Edits to a nanobody modelled against Immunity protein 50

Target, Immunity protein 50 from Clostridia (possibly a single domain): MWYDGIDRNTFIKQIYTKVPELLNVRIDAISLKRDGTEVSVVFDMPVYPDNPPEKWNGNNTVSIEISFFVISEFKLEMKDRYMYGNIDIFSHESKIKIVVDGSILCSFVAEAAVIQRMSAYIDTEI

Starting nanobody, numbered sequentially rather than by an antibody scheme: EVQLVESGGGVVQPGGSLRLSCVASRINSRLIVMAWYRQTPGNQRDWLATIRIDGYARYADSVKGRFTVSRDNAKNTVYLQMNSLRPEDTALYYCRDLLWFYWGQGTLVTVSS

Predicted starting complex, target first:
């Protein structure tokens, strides 16, 4: 699963019976920070949780932020100002590989990752 | 430098099958994350499937159940098995290395009677 190598992944496993694949998701931000040693990716989950916490009642969309650390081999190519795509996150050779493929192309390697936050909101355009 | 070479395209009748191959010819023997796309004239390239080095695959809804991506790591090759082909599958098919952003030159598939 894409979240297996990401720290603080217990909550996402509790709110979904089956955590969805990240196919054609809306990407809100990709941020390169601290001289390129940290990347933050913010996107909307493609499916609303089937077991959400009560504080999320009345919402229809979940935003998630994942921080990646000790970055190398960062590449980004933008073809459109609307950011969407497939997100693939997996471990290989004791590193985390991240690939975004859609209206933007992004790839990088990280040594660590953490789910920084998950929050719910109402998206009136779905 | 890395070169990706697609092959296996051709003319096939509706309902038929084709198997496409994508071989990395020189530098990159690992093909860590590979994808297949197709393109019709005047349109952008459509993503079809992605496969990781461990064999984990994901598919676009438009081809799920008809197309299967696979790999042979010993041969440094990725395959696209296309079954139950339809006229709308007629396109130029490309493979791509998603880690390094390399494209192949494409192989033409024509589905017509």
């Amino acid at each position: 699963m894409w979240y297996d190598g990401i720290d603080r992944n217990t909550f996402i496993k509790q709110i979904y019976t089956k955590v969805p694949e990240l196919l054609n998701v809306r990407i809100d931000a990709i941020s390169l920070k601290r001289d390129g040693t940290e990347v933050s990716v913010v996107f909307d989950m493609p499916v609303y949780p089937d077991n959400p916490p009560e504080k999320w009642n009345g919402n229809n969309t979940v935003s998630i932020e994942i921080s990646f650390f000790v970055i190398s081999e960062f590449k980004l190519e933008m073809k459109d100002r609307y950011m969407y795509g497939n997100i693939d996150i997996f471990s290989h050779e004791s590193k985390i590989k991240i690939v975004v493929d859609g209206s933007i192309l992004c790839s990088f390697v990280a040594e660590a990752a953490v789910i920084q936050r998950m929050s719910a909101y109402i998206d009136t355009e779905i | 430098e890395v070169q990706l070479v697609e092959s296996g395209g051709g003319v096939v009748q509706p309902g038929g099958s084709l198997r496409l191959s994508c071989v990395a010819s020189r530098i990159n023997s690992r093909l860590i994350v590979m994808a297949w796309y197709r393109q019709t004239p005047g349109n952008q390239r459509d993503w079809l499937a992605t496969i990781r080095i461990d064999g984990y695959a994901r598919y676009a809804d438009s081809v799920k159940g008809r197309f299967t991506v696979s790999r042979d790591n010993a041969k440094n090759t990725v395959y696209l098995q296309m079954n139950s082909l339809r006229p709308e599958d007629t396109a130029l098919y490309y493979c791509r290395d998603l880690l390094w952003f390399y494209w192949g030159q494409g192989t033409l598939v024509t589905v017509s009677s």

All structures and effects described here were predicted by computation and assessed at the binding interface, not measured.

Step 1. R52F+R96K edited the starting design, the first incumbent. In CDR2, Arg52 formed a salt bridge with target Asp88 and lay against Phe90; in CDR3, Arg96 touched target Leu105 near the like-charged Lys79. The pair was predicted to diminish binding sharply. No reliable complex emerged, so neither edit could be assessed separately.

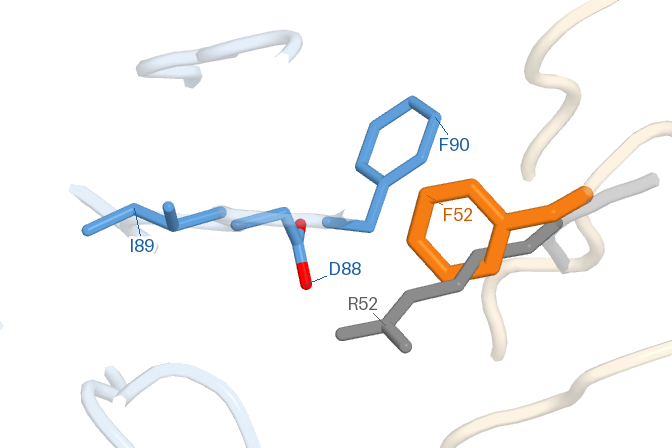
R52F beside target Asp88, Ile89 and Phe90, with the old side chain gray, the new one orange and target residues blue. Throughout, dashed lines are the polar contacts of just the one model drawn; the text counts only contacts that most of the models share.

Step 2. R52W+W100Y replaced Arg52 again, along with CDR3 Trp100, which rested against target Glu73 and Lys75. Predicted affinity was far lower, and the binder's placement was uncertain. A large ring at position 52 may have been a poor neighbour for the charged target Asp88, although both such edits came with a second change.

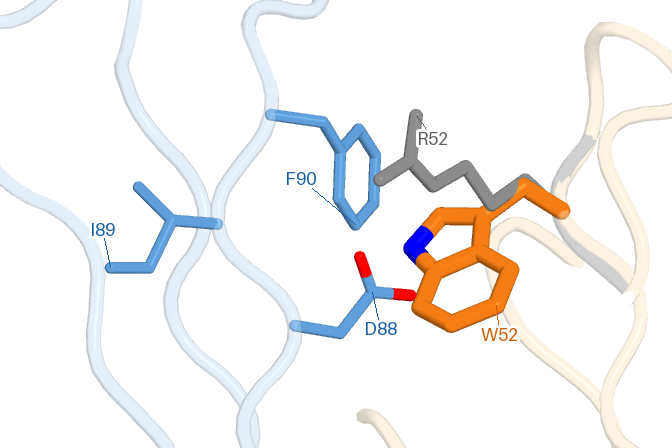
R52W near target Asp88, Ile89 and Phe90, with the variant overlaid on the earlier design's pose.

Step 3. L31P changed a CDR1 leucine that had no consistent contact with the target. The edit was predicted to be neutral and was not kept. Proline likewise made no lasting contact. Binder Arg30 lost its salt bridge to target Glu93, suggesting that this pairing contributed little.

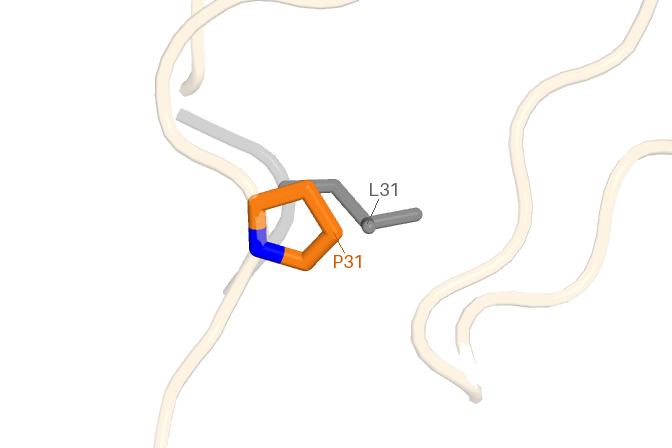
L31P, with no target residue near enough to be drawn.

Step 4. L98A+W100N shrank two CDR3 residues: Leu98, which touched target Val99 and Asp101, and Trp100, which touched target Glu73 and Lys75. The pair was predicted to boost binding greatly, and the variant became the incumbent. Ala98 retained contact with target Asp101, while Asn100 only grazed Lys75. Elsewhere, binder Arg30 gained a hydrogen bond to target His92, and framework Trp47 reached target Leu23. Removing bulk may have let the loop sit more comfortably, but the two edits could not be separated.

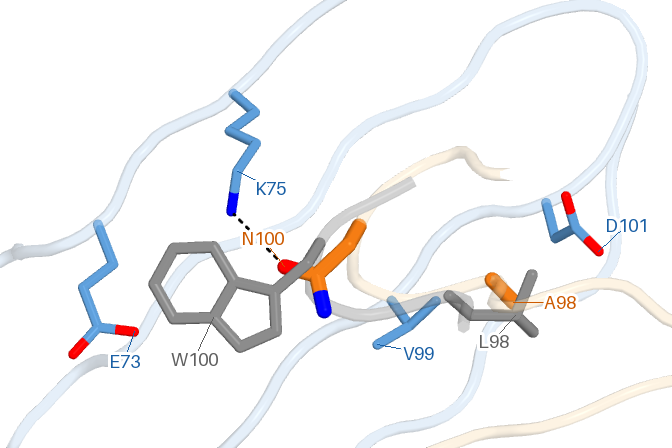
L98A+W100N with target Glu73, Lys75, Val99 and Asp101.

Step 5. R96H replaced an arginine that, in the new incumbent, formed a salt bridge with target Asp101 and touched Leu105. The variant was a better predicted binder and was carried forward. His96 hydrogen-bonded to target Asp101 and kept the Leu105 contact. A compact, largely uncharged side chain may have served the aspartate without bringing positive charge toward target Lys79.

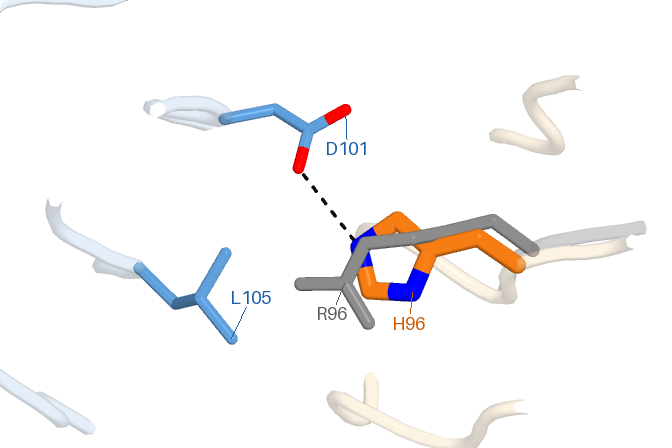
R96H beside target Asp101 and Leu105.

Step 6. L31P+H96R altered the non-contacting Leu31 together with His96, the partner of target Asp101 and Leu105. This combination was predicted to be deleterious. Arg96 restored the salt bridge to target Asp101, and Pro31 stayed out of contact. Because L31P had been neutral earlier, the arginine was the likelier cause, in agreement with step 5.

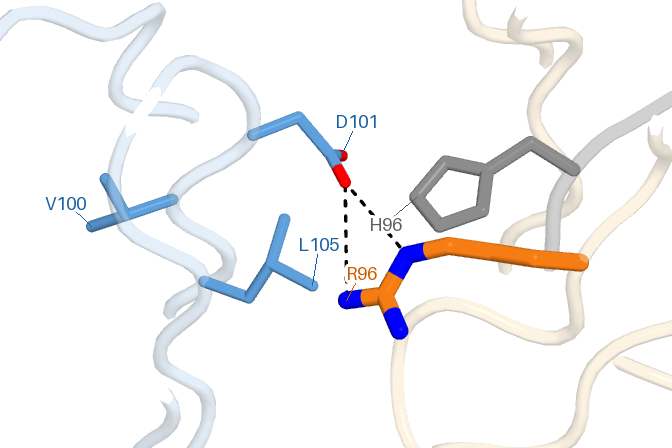
H96R among target Val100, Asp101 and Leu105.

Step 7. R52L+A98M exchanged Arg52, which contacted target Asp88 and Phe90, and Ala98, which touched target Asp101. The result was a much poorer predicted binder, with no dependable bound arrangement. Either a hydrophobic group beside target Asp88 or renewed bulk at binder position 98 could have been responsible.

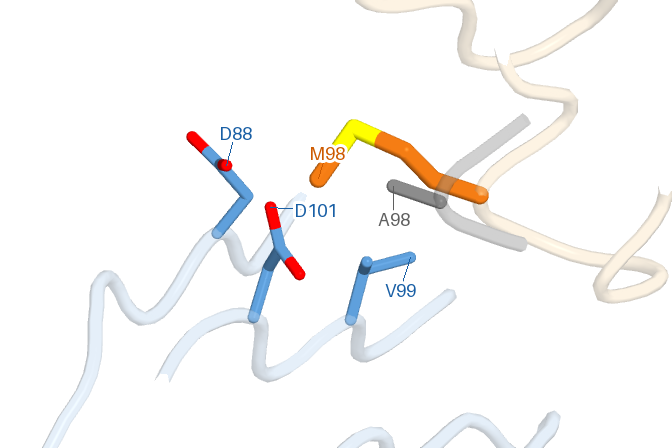
A98M with target Asp88, Val99 and Asp101.

Step 8. Y56T+A98V replaced CDR2 Tyr56, which lay against and hydrogen-bonded to target Glu21, and Ala98, next to target Asp101. Predicted affinity fell steeply. Thr56 no longer held on to the target, whereas Val98 touched both target Val99 and Asp101, as the original leucine had. The branched side chain may have crowded this spot, though the tyrosine was lost at the same time.

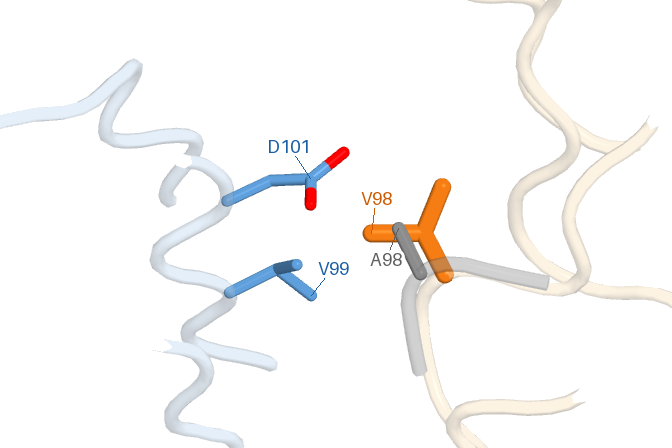
A98V against target Val99 and Asp101.

Step 9. R52N+L99W changed Arg52, the partner of target Asp88 and Phe90, and CDR3 Leu99, whose backbone hydrogen-bonded to target Ser107. The edits were predicted to be beneficial, and both entered the incumbent. Trp99 kept the backbone bond and spread across target Lys97, Val99, Ser107, Phe108 and Val109. Asn52 touched target Phe90 without the salt bridge, and binder Asp54 gained a hydrogen bond to target His92. The broad indole ring plausibly supplied the gain by covering the target's strands, although it was not tested alone. The salt bridge at position 52 was evidently dispensable in this setting.

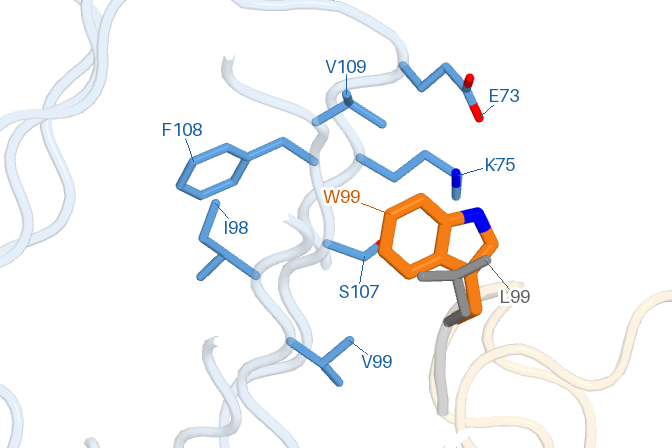
L99W with target Glu73, Lys75, Ile98, Val99, Ser107, Phe108 and Val109.

Step 10. F101H edited CDR3 Phe101, which nestled against target Lys75, Leu76, Glu77, Leu105 and Cys106. This single edit was predicted to diminish binding severely. His101 still met target Lys75, Leu105 and Cys106 but lost Leu76 and Glu77. The smaller, more polar ring was probably a poor match for a patch formed partly by leucine and the hydrocarbon stems of charged side chains.

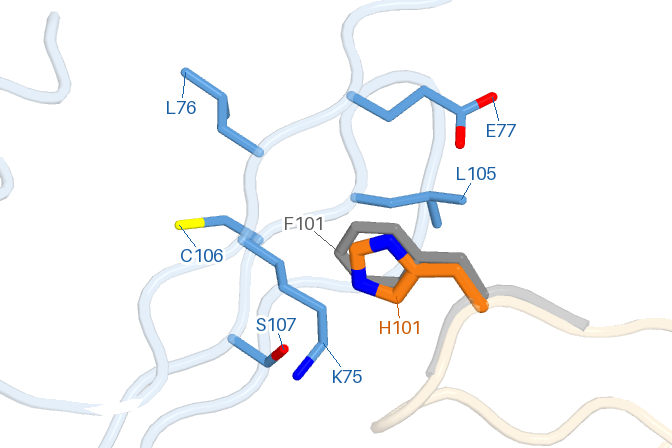
F101H with target Lys75, Leu76, Glu77, Leu105, Cys106 and Ser107.

Step 11. Y56I removed the binder tyrosine that hydrogen-bonded to target Glu21. Predicted affinity was essentially unchanged, and the incumbent stayed. Ile56 made no persistent contact, so the hydrogen bond appeared expendable. This made A98V the stronger suspect in step 8, although threonine at position 56 was never tested alone.

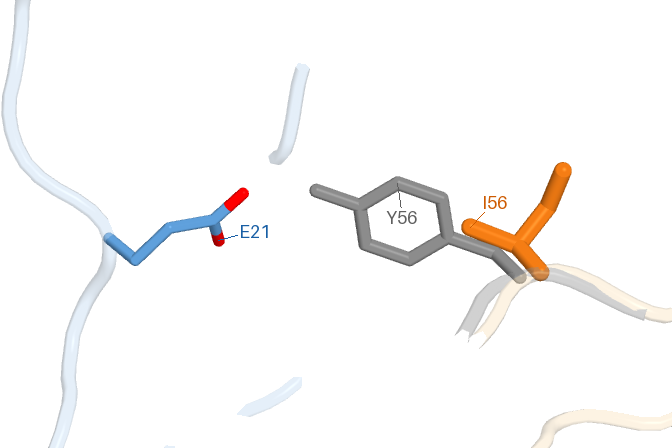
Y56I near target Glu21.

Step 12. I53N+H96Y replaced CDR2 Ile53, which leaned on target Phe90 and His92, and His96, which hydrogen-bonded to target Asp101. The pair was predicted to be strongly deleterious, and the complex could not be modelled with confidence. Asparagine may have been too polar for the target's rings, or tyrosine too long for the space beside Asp101.

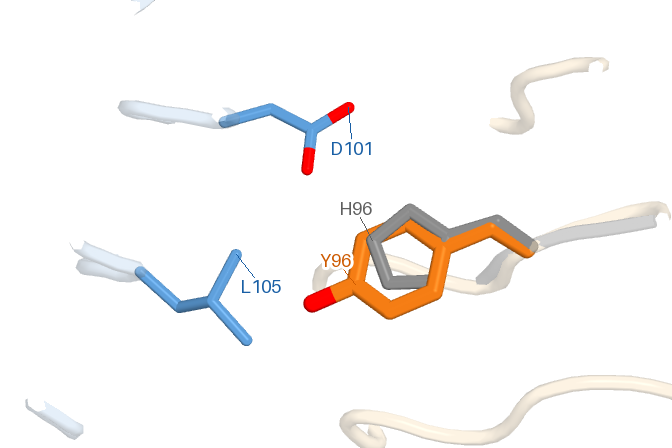
H96Y near target Asp101 and Leu105, with the variant superimposed on the earlier design's pose.

Step 13. F101G removed the binder ring that lay against target Lys75 to Glu77, Leu105 and Cys106. The variant was a poorer predicted binder. Gly101 merely brushed target Leu105, consistent with a loss of hydrophobic cover. The penalty was smaller than for histidine, perhaps because partly burying a polar ring cost more than leaving the patch open.

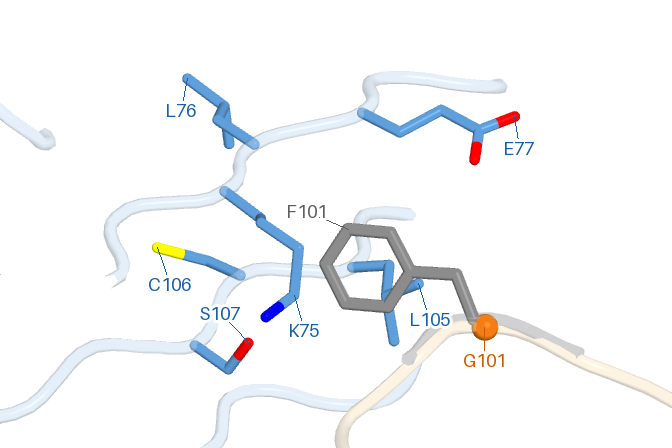
F101G with target Lys75, Leu76, Glu77, Leu105, Cys106 and Ser107.

Step 14. N52E+W99V changed Asn52, next to target Phe90, and Trp99, which spanned target Lys97, Val99 and Ser107 to Val109. Predicted affinity was lower. Glu52 kept the Phe90 contact but placed a negative charge near target Asp88. Binder Val99 retained only the contact with target Lys97 and the backbone bond to Ser107. Charge repulsion and reduced coverage were both plausible causes.

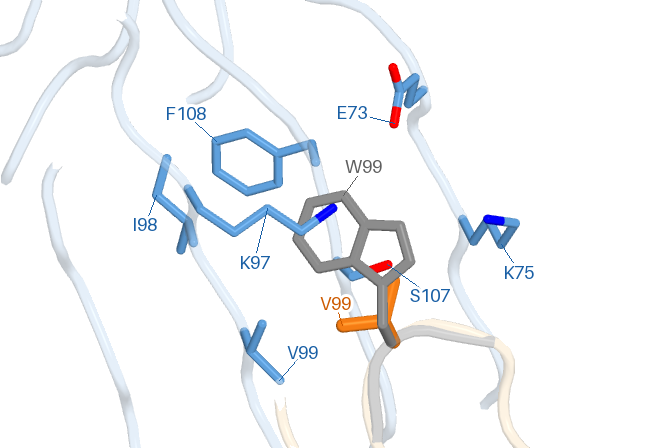
W99V with target Glu73, Lys75, Lys97, Ile98, Val99, Ser107 and Phe108.

Step 15. A98L+W99F edited Ala98, beside target Asp101, and Trp99, lying across the target's strands. Together they were predicted to diminish binding markedly. Leu98 again touched target Val99 and Asp101. Phe99 kept target Ser107 to Val109 and reached Glu73, but lost Lys97 and Val99. Binder His96 also lost its hydrogen bond to target Asp101, suggesting that the larger leucine, the smaller ring or both had unsettled the loop.

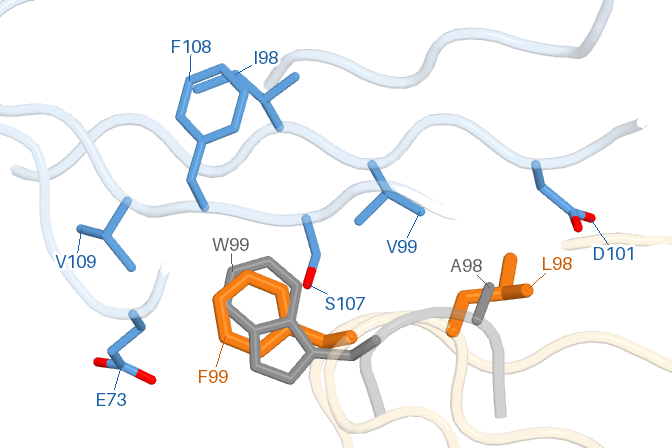
A98L+W99F with target Glu73, Ile98, Val99, Asp101, Ser107, Phe108 and Val109.

Step 16. A98M+W99H altered the same two binder residues, the alanine by target Asp101 and the tryptophan over target Lys97, Val99 and Ser107 to Val109. The variant was a far poorer predicted binder and yielded no trustworthy pose. Added bulk at position 98 and a smaller, polar ring at 99 may each have contributed.

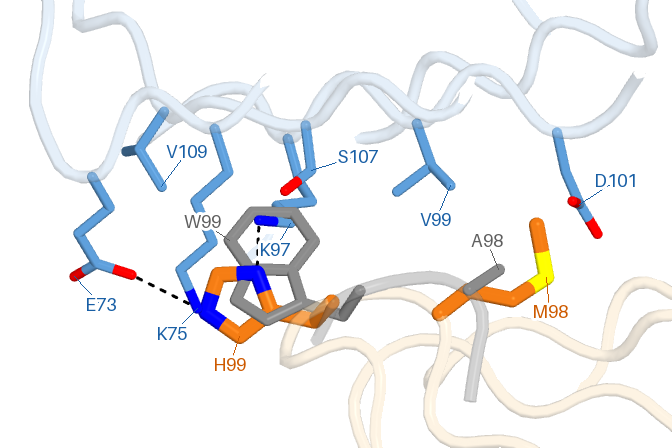
A98M+W99H with target Glu73, Lys75, Lys97, Val99, Asp101, Ser107 and Val109.

Step 17. I53V+R58V shortened two CDR2 residues. Ile53 touched target Phe90 and His92, while Arg58 formed salt bridges with target Glu21 and Asp88, hydrogen-bonded to the Ile87 backbone and rested on Leu23. The pair was predicted to be deleterious. Val53 preserved its contacts, but Val58 only touched target Glu21, so the loss of the arginine's polar network was the more likely cause.

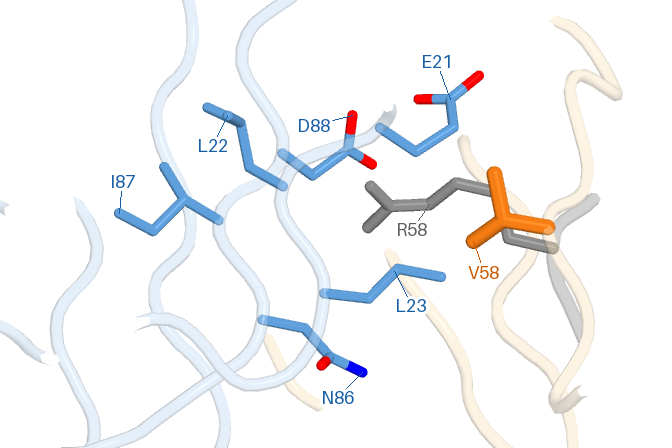
R58V with target Glu21, Leu22, Leu23, Asn86, Ile87 and Asp88.

Step 18. R30T replaced CDR1 Arg30, which formed a salt bridge with target Glu93 but also sat near the like-charged Lys97. The edit was predicted to be neutral and was not adopted. Thr30 made no stable contact. The lost attraction and the relieved repulsion may have cancelled, or both may have been weak.

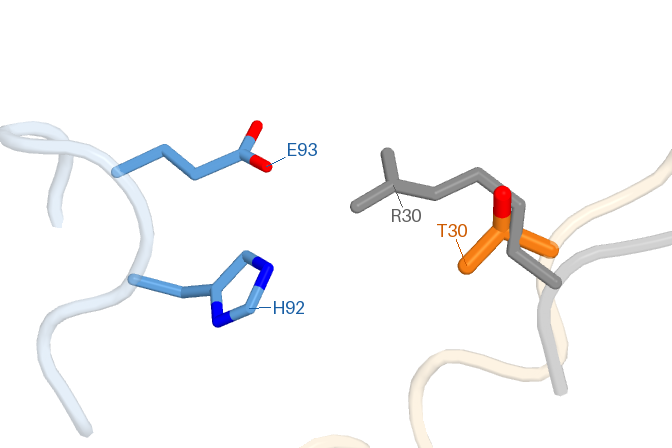
R30T near target His92 and Glu93.

The best design overall was that of step 9, carrying R52N+R96H+L98A+L99W+W100N. Its interface was modelled with confidence, and its predicted affinity was far higher than that of the starting nanobody.

Final sequence: EVQLVESGGGVVQPGGSLRLSCVASRINSRLIVMAWYRQTPGNQRDWLATINIDGYARYADSVKGRFTVSRDNAKNTVYLQMNSLRPEDTALYYCHDAWNFYWGQGTLVTVSS

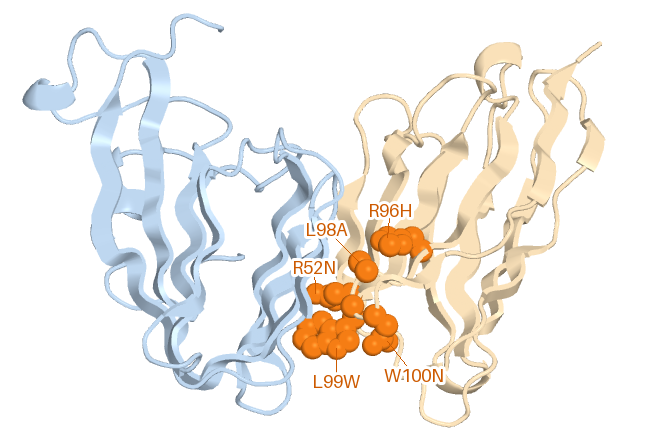
The final complex, with the target pale blue, the binder pale orange and side chains that differ from the start as orange spheres.

For this target, the predictions favored a CDR3 that laid aromatic rings across the strands. Phenylalanine at binder position 101 covered the patch around target Lys75 and Leu105, where both histidine and glycine were poorer. Tryptophan at 99 covered target Lys97, Val99 and Ser107 to Val109. Histidine at 96 was preferred to arginine as a partner for target Asp101. The best design also had alanine at 98 and a modest polar residue at 100, which made little contact.

In CDR2, the predictions favored arginine at 58 to bridge target Glu21 and Asp88, an aliphatic residue at 53 against target Phe90 and His92, and a neutral polar asparagine at 52. Binder positions 30, 31 and 56 tolerated the single edits tried. The changes to avoid, inferred from paired edits, were anything larger than alanine at 98, a smaller replacement for tryptophan at 99, and a bulky hydrophobic or acidic side chain at 52 beside target Asp88.